The target was a nucleotidyltransferase family protein from Planctomycetaceae.

Target sequence: MSPADLTPFQLLQKTANCFERLGVPYRVVGSMASMAYSEARFTNDIDFLVDLQESHIAELDQEFPSPDFYLSTTAVAEAIRTRHQFNIIHVPSGLKLDIIQRKETPFSQLDISLGQRLSNPGFYDAWFGSPENIILMKLRYYQEGGSEKHLRDIASILLIQKDAIDRDYLTQWAETLGVTTEWKLVLQRIHEAAP

Starting minibinder: MPLTYEERDGKKLVEALKRLIELIAKVLAKNKDPETFKRQFYFLEELSEKFVEAHRRGLITEEEYQEVERKIEELKKFM

This is the structural model for those sequences.
Amino acid sequence: MSPADLTPFQLLQKTANCFERLGVPYRVVGSMASMAYSEARFTNDIDFLVDLQESHIAELDQEFPSPDFYLSTTAVAEAIRTRHQFNIIHVPSGLKLDIIQRKETPFSQLDISLGQRLSNPGFYDAWFGSPENIILMKLRYYQEGGSEKHLRDIASILLIQKDAIDRDYLTQWAETLGVTTEWKLVLQRIHEAAP
Amino acid sequence: MPLTYEERDGKKLVEALKRLIELIAKVLAKNKDPETFKRQFYFLEELSEKFVEAHRRGLITEEEYQEVERKIEELKKFM
Repeated sequence: MSPADLTPFQLLQKTANCFERLGVPYRVVGSMASMAYSEARFTNDIDFLVDLQESHIAELDQEFPSPDFYLSTTAVAEAIRTRHQFNIIHVPSGLKLDIIQRKETPFSQLDISLGQRLSNPGFYDAWFGSPENIILMKLRYYQEGGSEKHLRDIASILLIQKDAIDRDYLTQWAETLGVTTEWKLVLQRIHEAAP
Repeated sequence: MPLTYEERDGKKLVEALKRLIELIAKVLAKNKDPETFKRQFYFLEELSEKFVEAHRRGLITEEEYQEVERKIEELKKFM
């Protein structure tokens, strides 16, 4: 398959390989991670949490060249300085990478340190955020935007992962992050749906 | 004088828009893959906003601006 015909998994893997070659700490997060931890359907949303440095910008630029990719190097530099995000667009597929620079908060540091390596032959072989931290981020997204999709993703992760989930960790961090109400809502909905 | 990072970003933006317009035209002509078209059209809108701002800031030439604007207008007439 030519570089112009990338699937979401191929774009994810290209990006993960690039970060690994550069020694950039990274985790796949968001909808791809929730899919990997649950029975959720495939997604085209590709999100990476990263710890990029300005020294990485030149090689990142070379990895995603125009015109098939759009990558603003000024956006990368700004995201590093402000600890925000930038995008990489793959024009032929219509896919977008959301690359999120790690914040300096204690939670963001745990996000990088607690990841898991997941491998699904033919799809991905990469570092993913922990299922607990994926749940916590989706709770915050639900609090901010109200999309029921986030709650359904959380429920799917809990159903599949079961006792592998550290619920004490989730309870403690939900309080710290201010999403206890949303966490209790998810737990209540799962309890009410149980046979 | 070598191009600044911002001037290089302007040229990348022009190249990406031209490529995107070409690919959308091919999808429309073949009447295939409406999900790819939706994603590509979303990027056309997003990059067009950046393109207008880059022009206001002098990061792309007037000739580049006019060429891309003409291509966008031509594409819109067929959608």

All structures and binding changes described here were predicted by computer, not measured at the bench.

The first candidate put lysine in place of Leu13, on the binder's first helix. Predicted affinity fell far below that of the starting design. Leucine had rested against the target's Tyr70, whereas the lysine variant could not be placed on the target with confidence. A charged side chain is probably costly to tuck into a spot where a nonpolar one covered an aromatic ring.

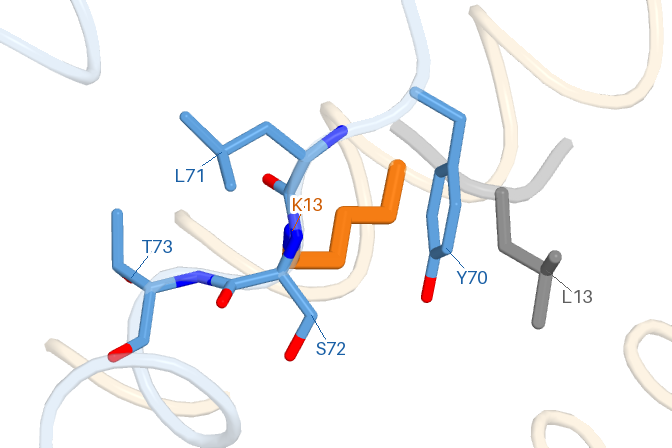
Lysine in place of Leu13, overlaid on the earlier pose near target Tyr70 to Thr73, with the old side chain gray, the new one orange and target residues blue. Only one of the repeated predictions is pictured each time, with dashes for its possible hydrogen bonds; the description keeps to bonds found in a majority of the models.

Next came phenylalanine in place of Leu47, on the binder's second helix. The modeled complex suggested that binding stayed about level with the running best, still the starting design. Both side chains touched the target's Tyr70 and Ile89, so the larger ring found no new partner. Elsewhere, binder Arg19 lost contact with target Pro67, and binder Phe43 with target Leu95. Leucine stayed.

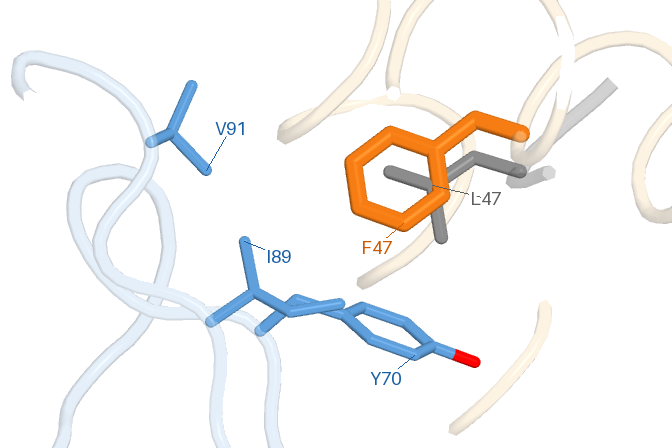
Phenylalanine in place of Leu47, beside target Tyr70, Ile89 and Val91.

Asparagine in place of Arg19, on the binder's first helix, seemed to leave predicted complex formation essentially unaffected. Arginine had lain against the target's Pro67 and Val91 and formed a salt bridge with Asp68. Asparagine still touched Pro67 and hydrogen-bonded to its backbone and to Asp68, while binder Arg39 slipped off target Leu95. The new hydrogen bonds may have made up for the salt bridge, but the substitution was not kept.

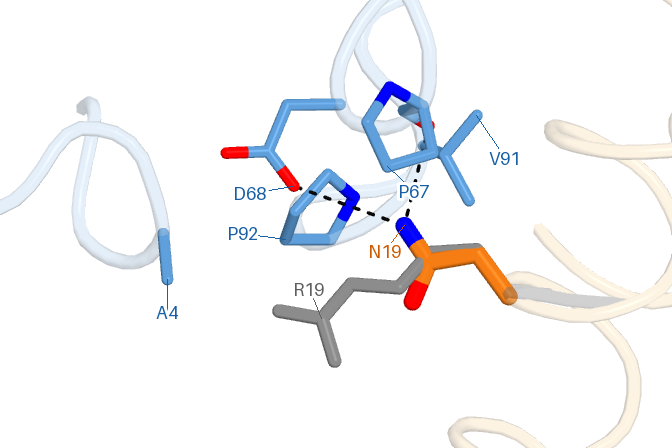
Asparagine in place of Arg19, near target Pro67, Asp68, Val91 and Pro92.

Methionine in place of the same Arg19, compared with the running best, was predicted to reduce affinity. It touched the target's Pro67, Asp68, Val91 and Pro92, and binder Leu47 lost contact with target Ile89. Unlike arginine or asparagine, methionine offered the charged Asp68 no polar partner, a plausible reason for the decline.

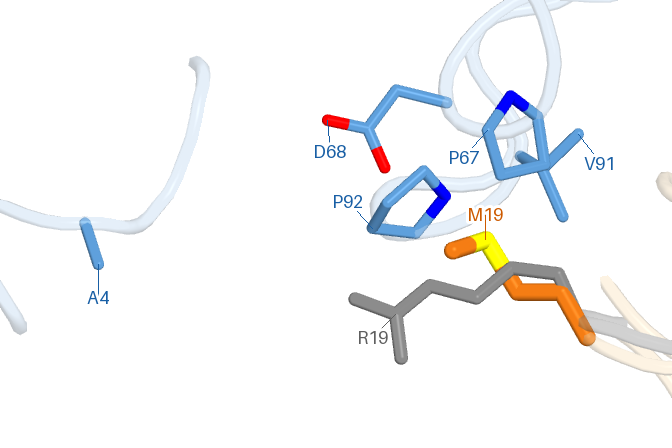
Methionine in place of Arg19, near target Pro67, Asp68, Val91 and Pro92.

Tyrosine in place of Asp9, on the binder's first helix, was a strongly affinity-reducing change in the prediction. Aspartate had hydrogen-bonded to the target's Ser72, Thr73 and Thr74, including the backbone of both threonines. That is where a target loop turns into a helix, and the exposed backbone NH groups at the start of a helix suit a small, negatively charged side chain. A bulky ring presumably could not fill that role, and no reliable binding arrangement emerged.

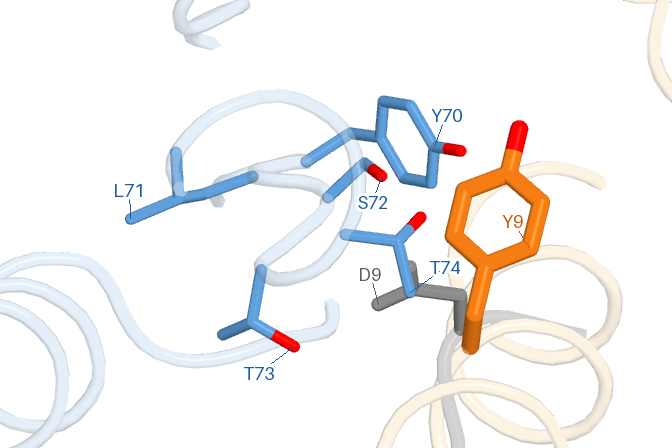
Tyrosine in place of Asp9, overlaid on the earlier pose beside target Tyr70 to Thr74.

So here was the deal with threonine in place of the binder's Lys12: it was expected to bind far worse. From the first helix, lysine had formed a salt bridge with the target's Asp61, hydrogen-bonded to the Leu71 backbone and leaned on Ser66 and Tyr70. With threonine, the binder's position became uncertain. A short, neutral side chain likely lacked both the reach and the charge for those jobs.

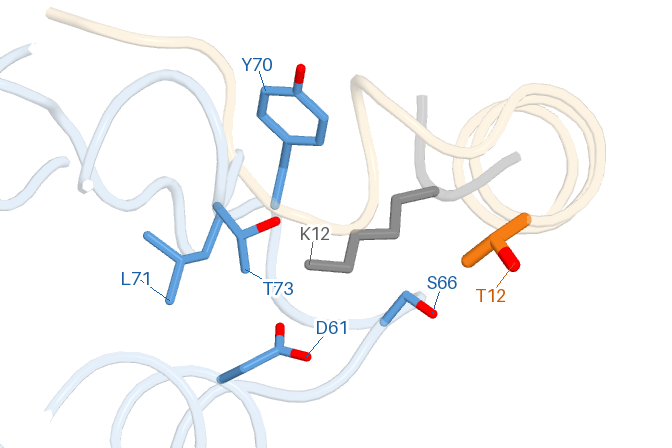
Threonine in place of Lys12, overlaid on the earlier pose near target Asp61, Ser66, Tyr70 and Leu71.

The next candidate carried proline in place of Tyr5, early in the binder's first helix. Predicted affinity went up, and this became the running best. The contacts did not explain the gain, since tyrosine had only grazed the target's Thr73 and Thr74, and proline just brushed Thr74. Proline often sits well in a helix's first turn, so it may have steadied the segment carrying the binder's Asp9.

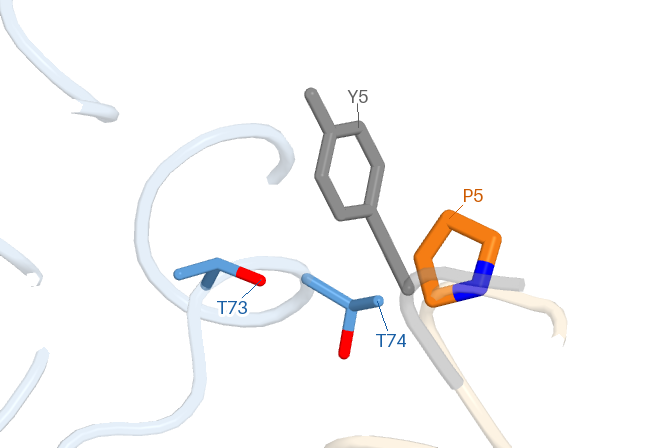
Proline in place of Tyr5, near target Thr73 and Thr74.

With Pro5 carried forward, tyrosine was tried again in place of the binder's Asp9. The modeling suggested much looser binding than in the new running best. Aspartate had been bonding to the target's Ser72 and Thr74 and to the backbone of Thr73 and Thr74, and its replacement again left no trustworthy complex. Pro5 evidently did not make that network dispensable.

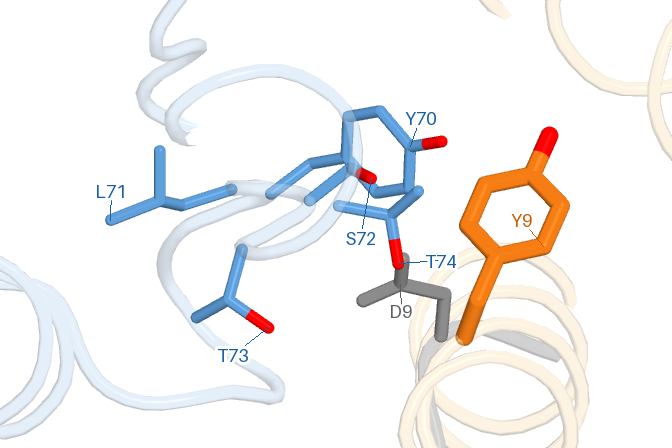
Tyrosine in place of Asp9, beside target Tyr70 to Thr74.

Relative to the running best, lysine in place of the binder's Asp9 seemed to strongly disfavor the predicted complex. This variant had no dependable placement either. Lysine is polar, but it cannot accept hydrogen bonds from the target's Thr73 and Thr74 backbone as aspartate did, which suggested that polarity alone was not enough.

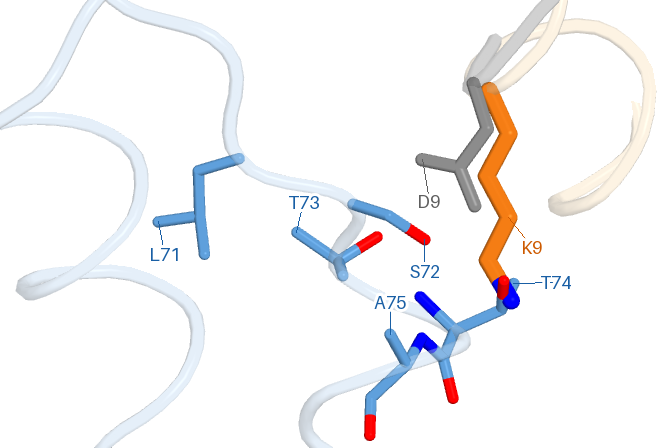
Lysine in place of Asp9, overlaid on the earlier pose beside target Leu71 to Ala75.

Leucine in place of the binder's Lys12 was predicted to reduce affinity sharply, and it left the binding geometry unresolved. Leucine can mimic part of lysine's hydrocarbon stem, but it cannot pair with the target's Asp61 or bond to the Leu71 backbone. Together with the threonine result, this pointed to a need for a charged tip on a long side chain.

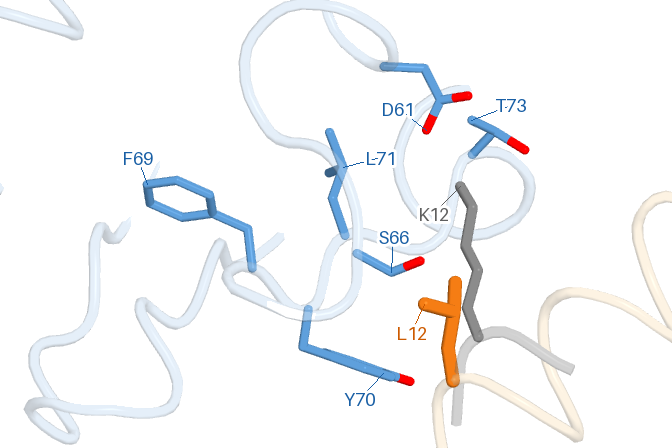
Leucine in place of Lys12, near target Asp61, Ser66, Tyr70 and Leu71.

On the binder's second helix, tyrosine in place of Phe43 was computed to be roughly affinity-neutral. Phenylalanine had covered Ile89, Gly94, Leu95 and Lys96 on the target's strands, and tyrosine kept all but Leu95. The shared aromatic ring probably did the work, as the added hydroxyl made no hydrogen bond to the target. Phenylalanine stayed.

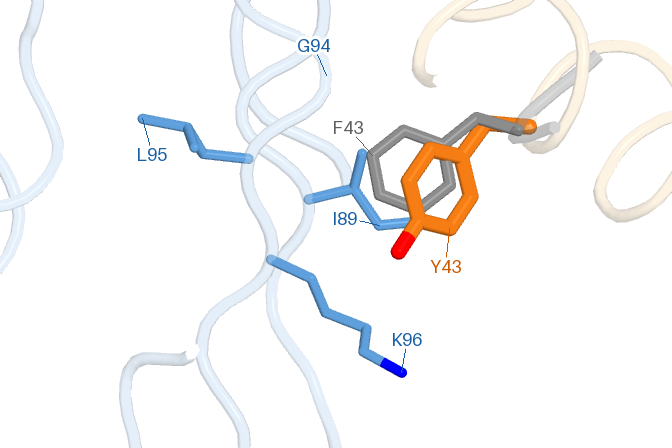
Tyrosine in place of Phe43, beside target Ile89, Gly94, Leu95 and Lys96.

As for serine in place of Arg39, also on the binder's second helix, it was predicted to bind better and joined Pro5 in the running best. Arginine had hydrogen-bonded to the backbone of the target's Ser93 and Gly94 and touched Gly94 and Leu95. Serine kept only the bond and contact with Gly94. Its binder neighbor Gln40, however, gained a hydrogen bond to the target's Val91 backbone and a contact with Gly94. The smaller side chain may have given glutamine room to settle in.

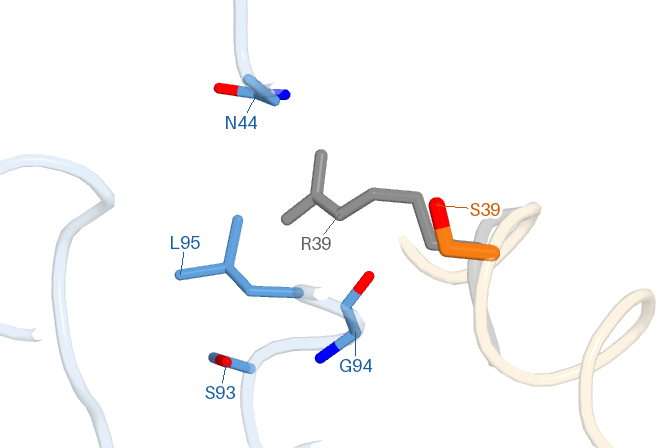
Serine in place of Arg39, near target Ser93, Gly94 and Leu95.

Then came leucine in place of the binder's Gln40. Predicted affinity dropped steeply. Glutamine had bonded to the backbone of the target's Val91 and Pro92 and rested on Gly94, while leucine held no consistent contact. Binder Glu15 also lost its hold on target Ser66 and Pro67. A new salt bridge between binder Glu46 and target Lys96 apparently could not make up for these losses.

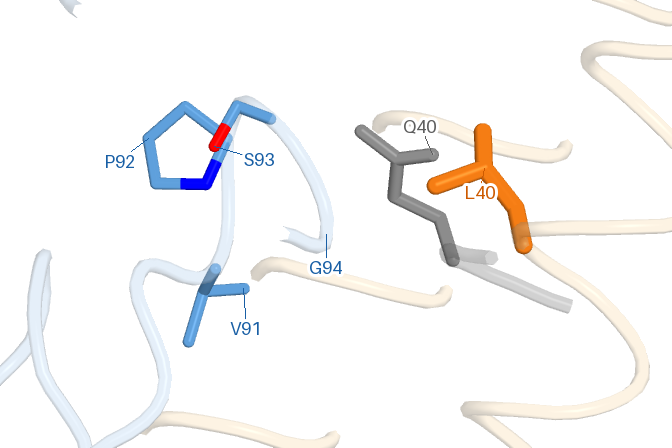
Leucine in place of Gln40, beside target Val91 to Gly94.

With tyrosine in place of the binder's Arg19, the modeled complex suggested little change in binding, and arginine stayed. The ring lay against the target's Pro67, Asp68, Val91 and Pro92 without the old salt bridge, and binder Glu15 stopped pressing on target Ser66 and Pro67. Methionine had touched the same residues and fared worse, so those contacts alone did not explain the difference. Tyrosine's broad ring or polar hydroxyl may have suited this partly charged patch better.

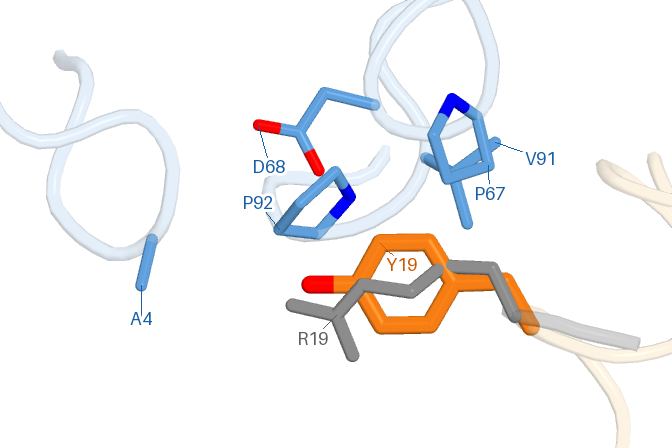
Tyrosine in place of Arg19, near target Pro67, Asp68, Val91 and Pro92.

Relative to the running best, tyrosine in place of the binder's Gln40 seemed to heavily disfavor complex formation in the prediction. It touched the target's Pro92 and kept that backbone hydrogen bond, but lost the Val91 bond and the Gly94 contact. The salt bridge from binder Glu46 to target Lys96 appeared here too. Glutamine's amide can both donate and accept hydrogen bonds from a flexible stem, and it probably fitted this turn as neither leucine nor tyrosine could.

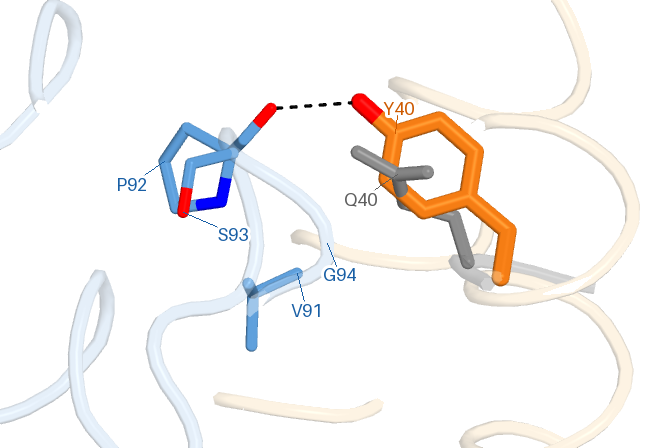
Tyrosine in place of Gln40, beside target Val91 to Gly94.

Aspartate in place of the binder's Phe43 was predicted to reduce affinity. Of the ring's target partners, only Ile89 remained. On the binder, Ser39 lost its bond to target Gly94, Gln40 traded its backbone bond with target Val91 for one with Ser93, and Glu15 no longer pressed on target Ser66. Binder Glu46 gained a salt bridge with target Lys96, and binder Leu47 a contact with target Ile89. These gains apparently could not replace a broad ring lying across the strands.

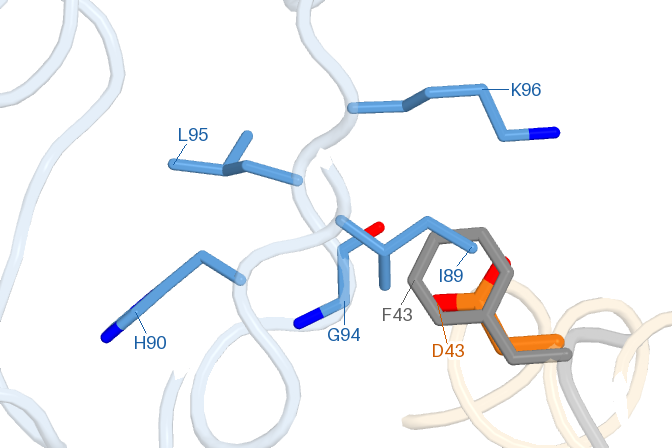
Aspartate in place of Phe43, near target Ile89, Gly94, Leu95 and Lys96.

The best design overall combined proline in place of Tyr5 with serine in place of Arg39. It was predicted to bind far better than the start, with a confidently modeled interface.

Final minibinder: MPLTPEERDGKKLVEALKRLIELIAKVLAKNKDPETFKSQFYFLEELSEKFVEAHRRGLITEEEYQEVERKIEELKKFM

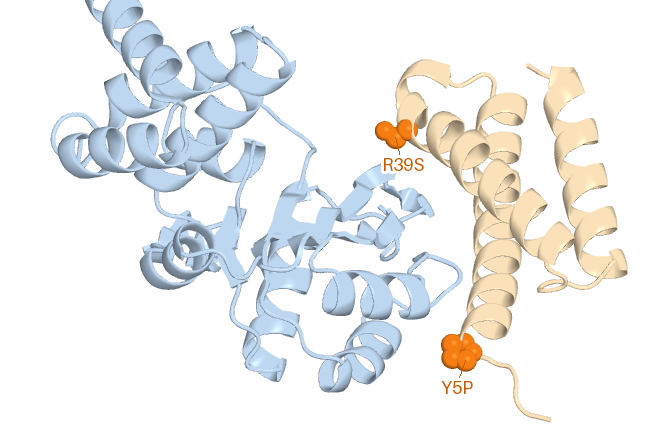
The final complex, with the target pale blue, the binder pale orange and the substituted Pro5 and Ser39 side chains as orange spheres.

On the binder's first helix, the predictions favored aspartate at position 9 for the target's Ser72 to Thr74, leucine at 13 against its Tyr70, and lysine at 12 to reach its Asp61 and the Leu71 backbone. Proline was preferred to tyrosine at 5, on the edge of the interface. Position 19 was more forgiving, with arginine, asparagine and tyrosine faring alike and methionine falling behind.

On the second helix, they favored a small serine at 39 and glutamine at 40, both bonding to the target's backbone between Val91 and Gly94. They also favored an aromatic ring at 43 over the target's strands, with either leucine or phenylalanine at 47. The substitutions to avoid were bulk or positive charge at 9, a shorter neutral side chain at 12, lysine at 13, leucine or tyrosine at 40, and a small acid at 43.